The binder covered a patch on a PemK-like protein from Natronococcus where several strands meet neighboring loops, a surface that mixes small hydrophobic spots with hydroxyl groups and basic side chains.

Target sequence: MNEPFPRGAVVVSGDLVGSRSKRPFVLISTEAHPFYGEEYTAIPLTTTSRSAAFELTETRFREGGLPRRSYALPWNIATLKHEGVSTHAGTLTQEATETLVEQAIGYLREDPP

Starting minibinder, 79 residues: MSFIEKLRRIAREEGLSDVLRRNRAFIETYAAQHGYDPDADVDLREAAEAIVAAADEETGEQHKSVAEFMKRILRILDQ

Folding the sequences together gives this model.
């Protein structure tokens, strides 16, 4: 399929950093991405609950879901290639996606004085 | 041959293609969450046993369906 995955899609993919294992990620980039549809900015998921991790409850999915309770790591930003995606497991609600993105922005943008 | 291609081949031969199709995204994701890259050449028996063990501890309907499917795969491999 050549169509881009929607923002908020939860996909199983490898990353660009040389990880051998594929794992779930949440896609957070928009059409403003210079390589939209070929690459995505994404946040990895883990099954280990950690302080500050963003829990993906069933109500945060508008479509599909994950077999194991998973947590997004908003401080961890990755780039994925469209061609490296194996599976589209589900898609988050718009509200959950925006909440996750706001948490990620909080780790990157300094607060105004 | 990838783990998922091995499953597809057996499912086709055994008349289970529809069962695999309905559960493919779940299986691929569940395998990945247990460290088994669905597109890599991993041992089918090893991956199937891991998925069954994990899914048997769950009460979800799709977990049950996938566990049943993988148990059928394991029985076929034992033939």
């Amino acid at each position: 399929m050549n169509e881009p995955f929607p923002r908020g899609a939860v996909v199983v993919s490898g990353d660009l950093v040389g990880s051998r294992s594929k794992r779930p990620f949440v896609l957070i980039s928009t059409e403003a991405h210079p390589f939209y549809g070929e690459e995505y900015t994404a946040i990895p998921l883990t099954t280990t609950s950690r302080s500050a991790a963003f829990e993906l409850t069933e109500t945060r999915f508008r479509e599909g879901g994950l077999p194991r309770r998973s947590y997004a790591l908003p401080w961890n930003i990755a780039t994925l290639k469209h061609e490296g995606v194996s599976t589209h497991a589900g898609t988050l609600t718009q509200e959950a996606t925006e909440t996750l993105v706001e948490q990620a922005i909080g780790y990157l943008r300094e607060d105004p004085p | 041959m990838s783990f998922i291609e091995k499953l597809r081949r057996i499912a086709r031969e055994e008349g289970l293609s529809d069962v695999l199709r309905r559960n493919r995204a779940f299986i691929e994701t569940y395998a990945a969450q247990h460290g088994y890259d669905p597109d890599a050449d991993v041992d089918l028996r090893e991956a199937a046993e891991a998925i069954v063990a994990a899914a048997d501890e769950e009460t979800g309907e799709q977990h049950k369906s996938v566990a049943e499917f993988m148990k059928r795969i394991l029985r076929i491999l034992d033939q």

The binder's second helix lay across Val12, Pro24, Thr87 and Ala89 on the target's strands and Pro67, Arg68 and Ser70 in a target loop. The binder loop following that helix reached the target's Lys22 and Ser86, while the fourth helix also touched Pro67.

Nothing here was measured: every structure was modelled, and every effect on binding was a computational judgment of the modelled interface. Each candidate was built on, and compared with, the best design up to that point, called the parent. All mutations were in the binder.

## Candidate 1: R24K

Arg24, in the binder's second helix, had no lasting contact with the target. Relative to the parent, R24K was predicted to be very detrimental to binding. The candidate could not be placed reliably on the target, and the contacts don't explain why a swap that kept the charge cost so much.

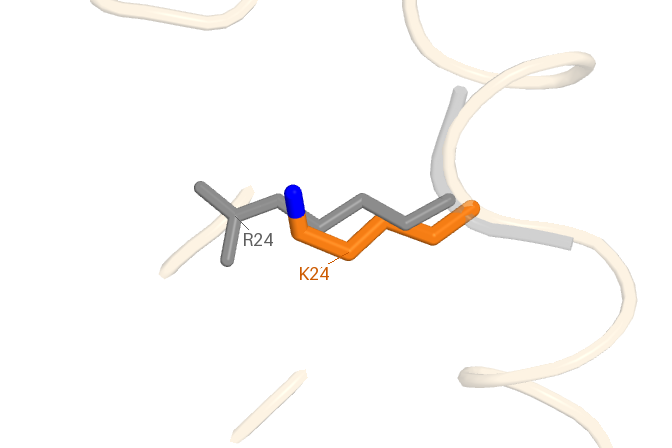
R24K, with no target residue near enough to draw; close-ups show the old side chain in gray, the new one in orange and target residues in blue. The close-ups each come from a single predicted structure, whose polar contacts are dashed; some don't hold up in repeat predictions, and the text doesn't count them.

## Candidate 2: K6Q/R21E/H34L

The binder's Lys6 (first helix) and Arg21 (second helix) made no regular target contacts, while His34, late in the second helix, lay against the target's Arg68. Modelling placed K6Q/R21E/H34L above the parent, and it became the new parent. Gln6 and Glu21 stayed out of the interface, and Leu34 kept the Arg68 contact. Leucine may suit the hydrocarbon stretch of an arginine side chain, but this candidate alone could not separate the three mutations.

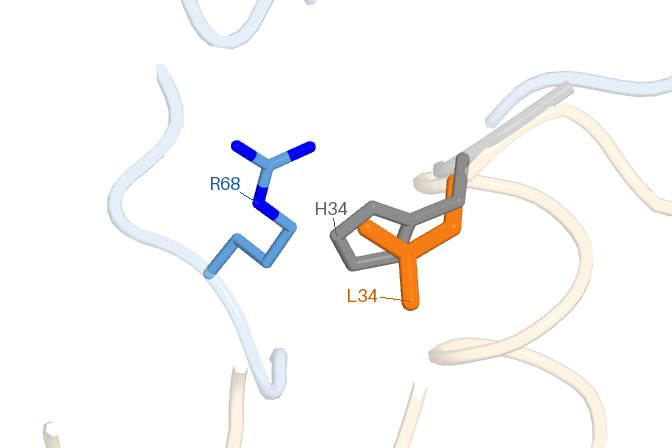
H34L beside the target's Arg68.

## Candidate 3: D18E

Asp18, in the binder's second helix, did not engage the target. On its own, D18E appeared neutral for predicted binding, so the parent stayed. Glu18 did not engage it either, and a slightly longer acid presumably mattered little there.

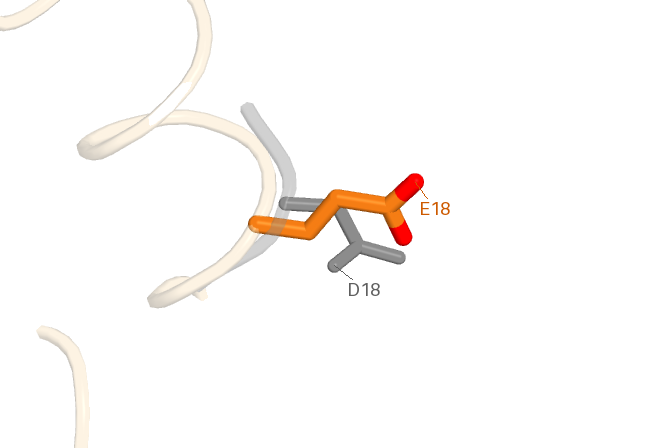
D18E, with no target residue close enough to show.

## Candidate 4: F26Q/E28P/D39E

In the binder's second helix, Phe26 rested on the target's Pro67, and Glu28 touched and hydrogen-bonded to Thr87. The binder's loop residue Asp39 formed a salt bridge with Lys22 and a hydrogen bond with Ser86. The F26Q/E28P/D39E interface was predicted to bind far worse, and no dependable binding mode emerged. Losing an aromatic ring, putting proline in a helix and lengthening a paired acid could each have contributed.

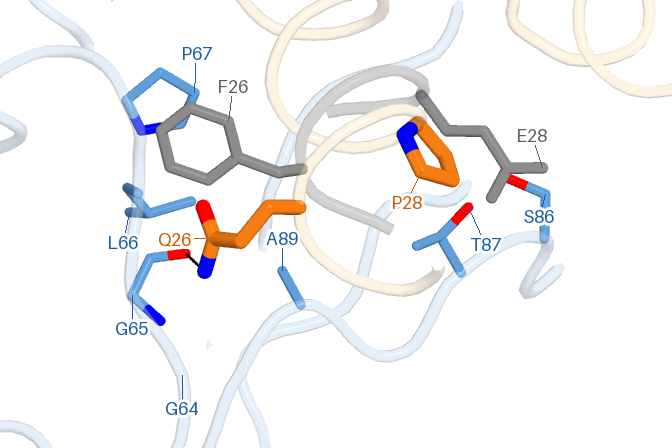
F26Q and E28P near target residues including Leu66, Pro67, Ser86 and Thr87.

## Candidate 5: F26V

This time only Phe26, the ring against the target's Pro67, was changed. Placed in the parent, F26V shifted predicted binding sharply for the worse and left the binder's position uncertain. Aromatic faces stack well on proline rings, and valine was probably too small to stand in.

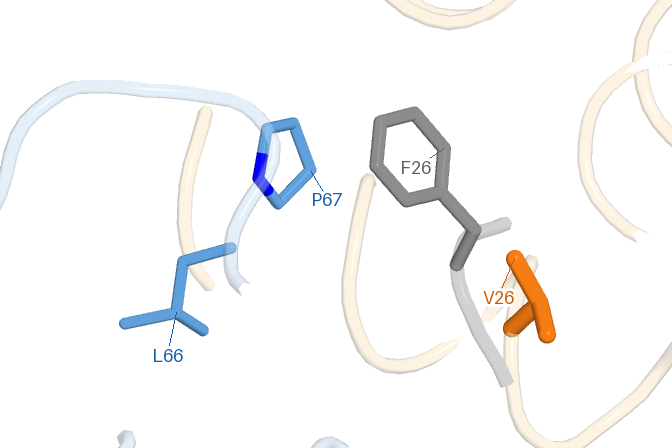
F26V next to the target's Leu66 and Pro67.

## Candidate 6: L34H

L34H restored the original histidine where Leu34 met the target's Arg68. This binder was computed to bind more weakly than the parent, although His34 still touched Arg68. Because Gln6 and Glu21 remained, the reversal isolated a benefit from leucine, plausibly a closer nonpolar fit along the arginine.

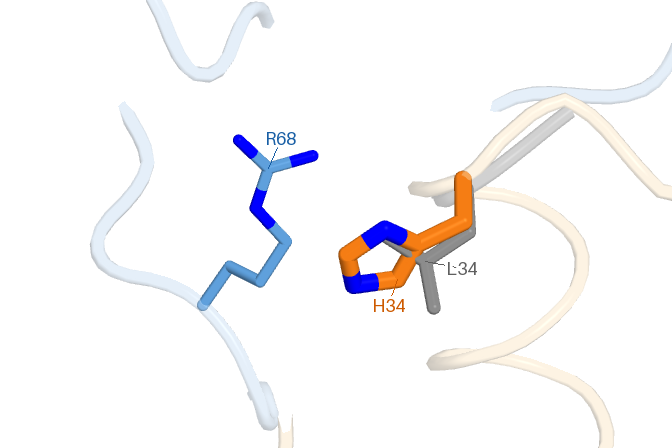
L34H alongside the target's Arg68.

## Candidate 7: A25L/F26V/E28D

In the binder's second helix, Ala25 only grazed the target's Thr87 and His88, Phe26 sat on Pro67, and Glu28 hydrogen-bonded to Thr87. A25L/F26V/E28D was judged likely to be strongly detrimental to binding, and its docking was unresolved. F26V had done comparable damage alone, so little could be learned about the other two mutations.

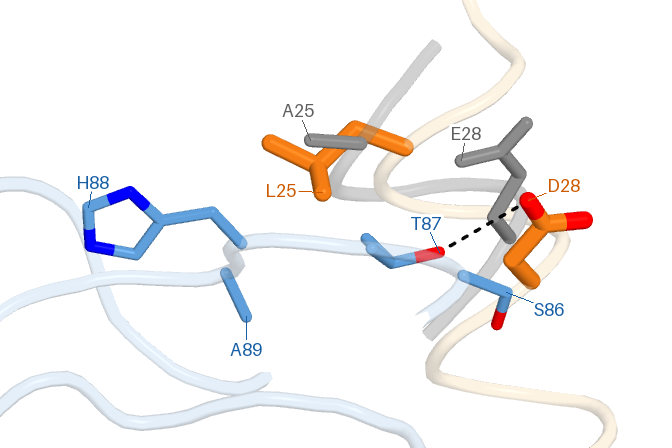
A25L and E28D facing the target's Ser86, Thr87, His88 and Ala89.

## Candidate 8: F26Y

F26Y added a hydroxyl to the binder ring that contacted the target's Pro67. The prediction put it below the parent. Tyr26 still lay on Pro67, and the loss was milder than with valine. That suggested the ring did useful work, while the hydroxyl may have been awkward to accommodate.

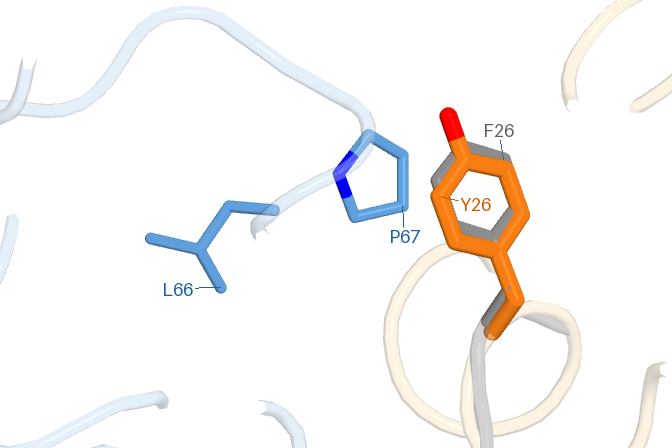
F26Y by the target's Leu66 and Pro67.

## Candidate 9: L34M

The binder's Leu34, resting against the target's Arg68, became methionine. Taken alone, L34M appeared to disfavor binding in the model. Met34 kept the contact, so being hydrophobic was apparently not enough. Leucine's compact, branched shape may have fitted better than a flexible chain.

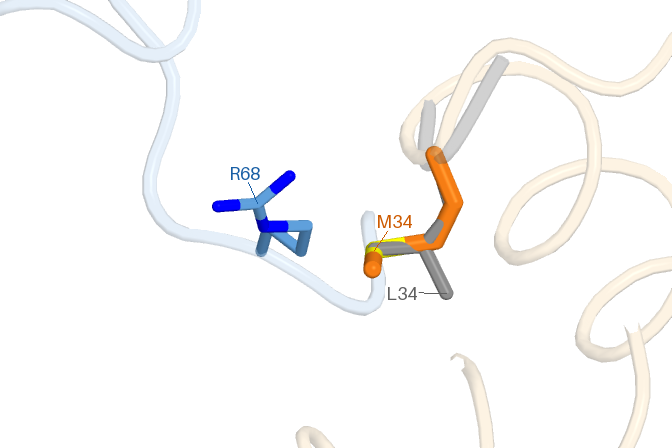
L34M with the target's Arg68.

## Candidate 10: L34R

The same leucine beside the target's Arg68 became arginine. For L34R, the interface was expected to bind much worse, and the model found no convincing arrangement of the two proteins. Repulsion between neighboring positive charges was a likely cause.

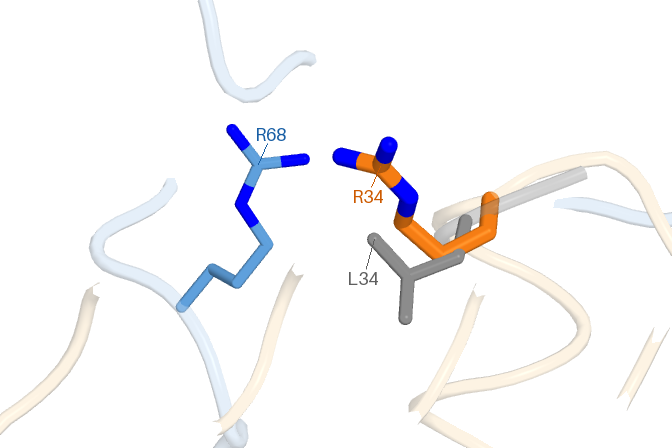
L34R and the target's Arg68.

## Candidate 11: H63N

His63, in the binder's fourth helix, leaned on the target's Pro67 and hydrogen-bonded to its backbone. Introduced into the parent, H63N shifted predicted binding unfavorably.

Asn63 kept the hydrogen bond but no longer nestled against the proline. Elsewhere, the binder's Phe26 picked up the target's Leu66 and its Glu58 reached Arg68. However, binder Thr29 lost Ala89, Leu34 lost Arg68, and Gln33 lost its hydrogen bond to the Arg68 backbone. The histidine ring may have helped seat the whole binder.

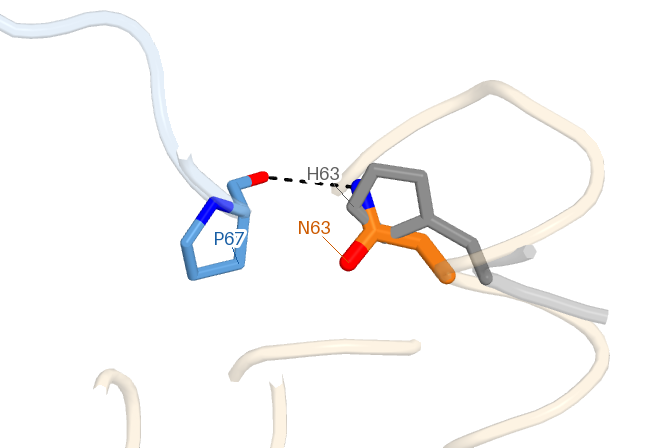
H63N at the target's Pro67.

## Candidate 12: F26I/T29M/D37N

The binder's Phe26 touched the target's Pro67, and Thr29, one helical turn along, sat among Val12, Pro67 and Ala89. Asp37, in the binder loop, lay against Lys22 and formed a salt bridge with it. F26I/T29M/D37N was predicted to bind far more weakly than the parent, with no trustworthy complex. Removal of the ring, crowding at position 29 and loss of a charge were all possible causes.

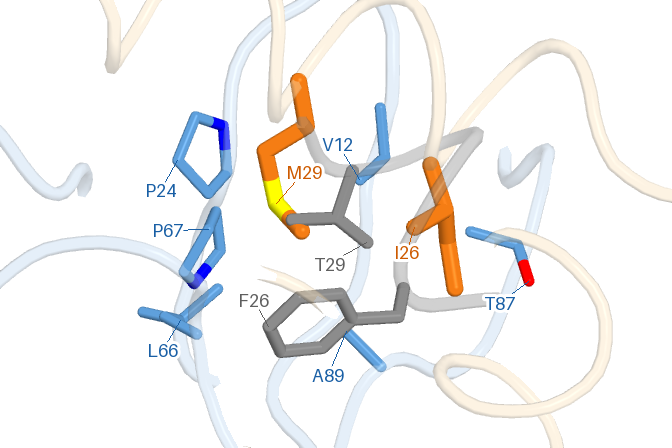
T29M and F26I among the target's Val12, Pro24, Leu66, Pro67, Thr87 and Ala89.

## Candidate 13: A32D

Ala32, in the binder's second helix, just brushed the target's Val12 and Lys22. Compared with the parent, A32D was forecast to be highly detrimental to binding, and the binder found no clear placement. Despite the nearby lysine, a carboxylate was probably costly to bury beside the nonpolar valine.

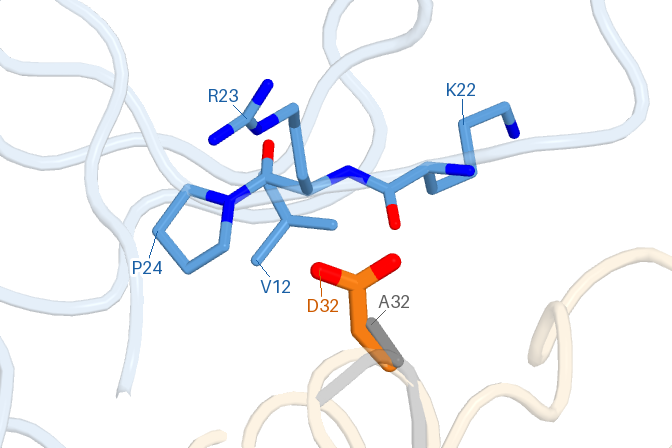
A32D laid onto the earlier design's pose, near the target's Val12, Lys22, Arg23 and Pro24.

## Candidate 14: A40G

Ala40, in the binder loop just after Asp39, had no persistent target contact. The calculation ranked A40G above the parent, and it was carried forward. Gly40 had no such contact either, so the contacts don't account for the gain. Glycine's backbone freedom may have helped the loop settle.

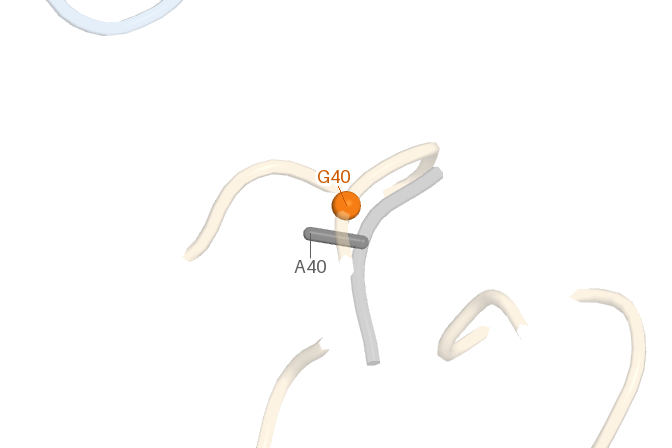
A40G, with no target residue within drawing range.

## Candidate 15: A32Y/D37Q/D39S

In this parent, the binder's Ala32 touched the target's Val12 and Asp37 touched Lys22, while Asp39 paired with Lys22 and hydrogen-bonded to Ser86. Taken together, A32Y/D37Q/D39S appeared to disfavor predicted binding heavily, and no credible bound structure resulted. Tyrosine may have been too bulky, and both acids near Lys22 were gone, but these effects could not be separated.

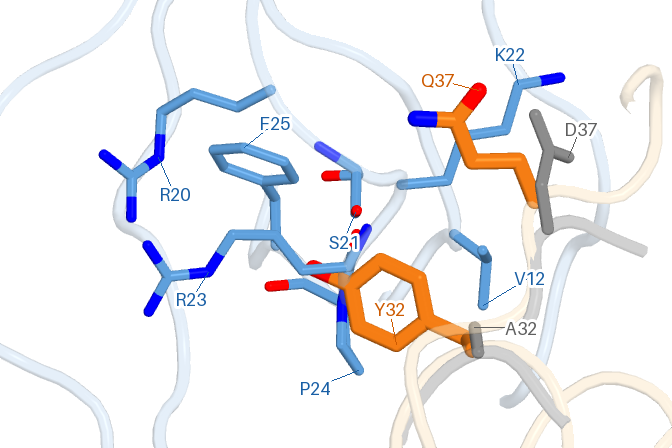
A32Y and D37Q laid onto the earlier design's pose, near target residues including Val12, Arg20, Lys22 and Pro24.

## Candidate 16: E28M

The binder's Glu28 lay against the target's Thr87 and hydrogen-bonded to it. For E28M, the interface was predicted to bind better, making this the new parent.

Met28 gave up the hydrogen bond but covered both Ser86 and Thr87. The binder's Ala32 and Pro38 now met the target's Lys22, and Asp37 reached Arg20, while His63 lost its hydrogen bond to the Pro67 backbone. Broader packing along the strand seems to have outweighed the lost polar contacts.

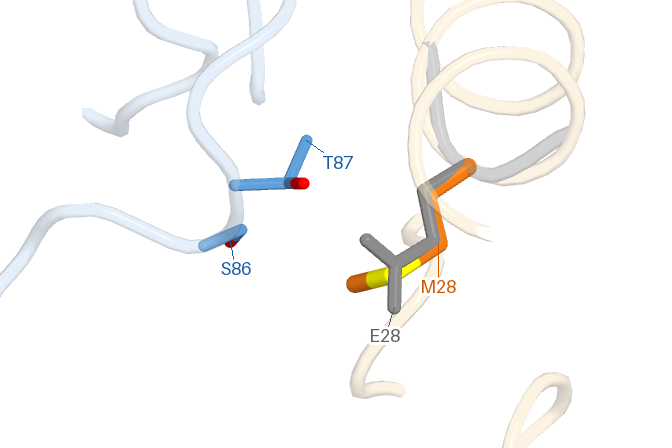
E28M against the target's Ser86 and Thr87.

## Candidate 17: F26L

Phe26, still on the target's Pro67, became leucine. In the new parent, F26L moved computed binding steeply downward.

Leu26 still touched Pro67, and the binder's Gln33 gained a contact there. Binder Ala32 switched from the target's Lys22 to Val12, and Asp37 lost both its Arg20 contact and its Lys22 salt bridge. A flat ring at position 26 may have held the binder at an angle that also suited the loop.

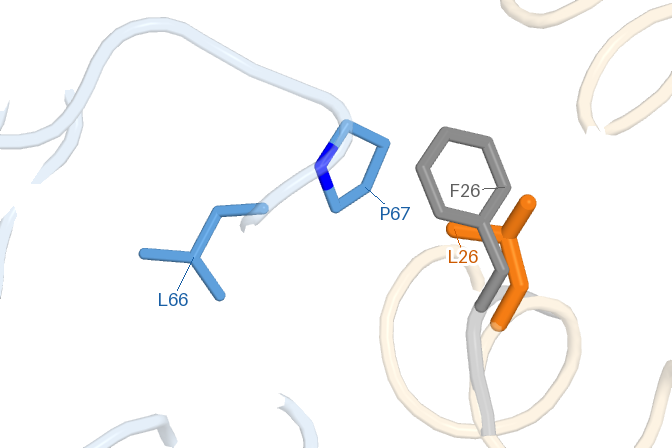
F26L close to the target's Leu66 and Pro67.

## Candidate 18: Q33T/D37H/D39E

Gln33, in the binder's second helix, touched the target's Pro24 and Arg68. It hydrogen-bonded to Ser70 and to the Arg68 backbone, and its own backbone bonded to Arg68. The binder's Asp37 and Asp39 both formed salt bridges with Lys22, and also contacted Arg20 and Ser86, respectively.

Q33T/D37H/D39E was predicted to bind much more weakly than the parent, without a well-defined position on the target. Threonine was probably too short to reproduce glutamine's network, though either loop mutation may have shared the blame.

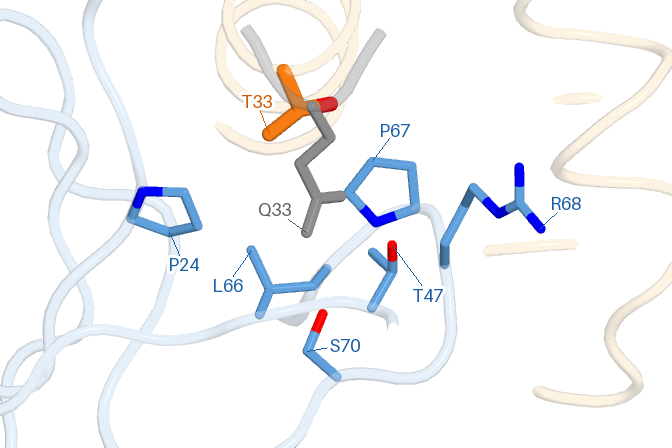
Q33T near the target's Pro24, Thr47, Leu66, Pro67, Arg68 and Ser70.

## What this target wants from a binder

The best design was candidate 16, carrying K6Q/R21E/E28M/H34L/A40G. Its interface was modelled with confidence, and it was predicted to bind far better than the starting design.

Final sequence: MSFIEQLRRIAREEGLSDVLERNRAFIMTYAAQLGYDPDGDVDLREAAEAIVAAADEETGEQHKSVAEFMKRILRILDQ

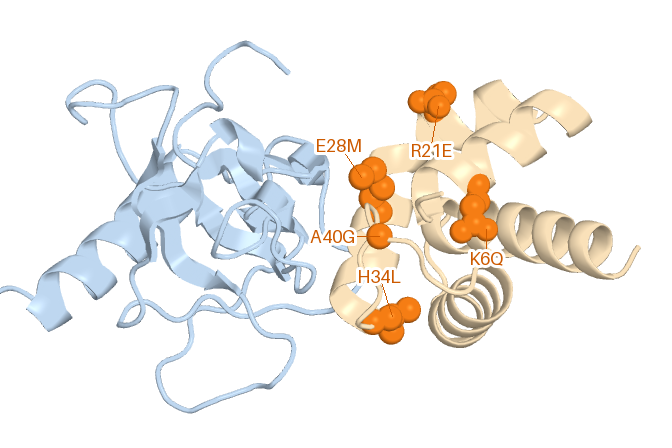
The final complex, with the target in pale blue, the binder in pale orange and side chains that differ from the start as orange spheres.

The predictions favored a binder that enclosed the target's Pro67 and Arg68. Against Pro67 they preferred phenylalanine at binder position 26, where tyrosine cost something and valine or leucine cost much more, and histidine over asparagine at 63. Beside Arg68 they preferred leucine at 34 to histidine, methionine and especially arginine. Along the target's Ser86 and Thr87, a long nonpolar methionine at 28 beat a hydrogen-bonding glutamate.

The binder's Thr29, Tyr30 and Gln33 filled out the helical face, and its Asp37 and Asp39 complemented the target's Lys22. These are sensible to keep, though Tyr30 was never varied and the others changed only in combinations.

Away from direct contact, the predictions favored Gly40 and Arg24 in the binder, for reasons the contacts did not reveal. They argued against lysine at 24, an acid in place of the small Ala32, a positive charge at 34 facing the target's Arg68, and above all giving up the aromatic ring that faced Pro67.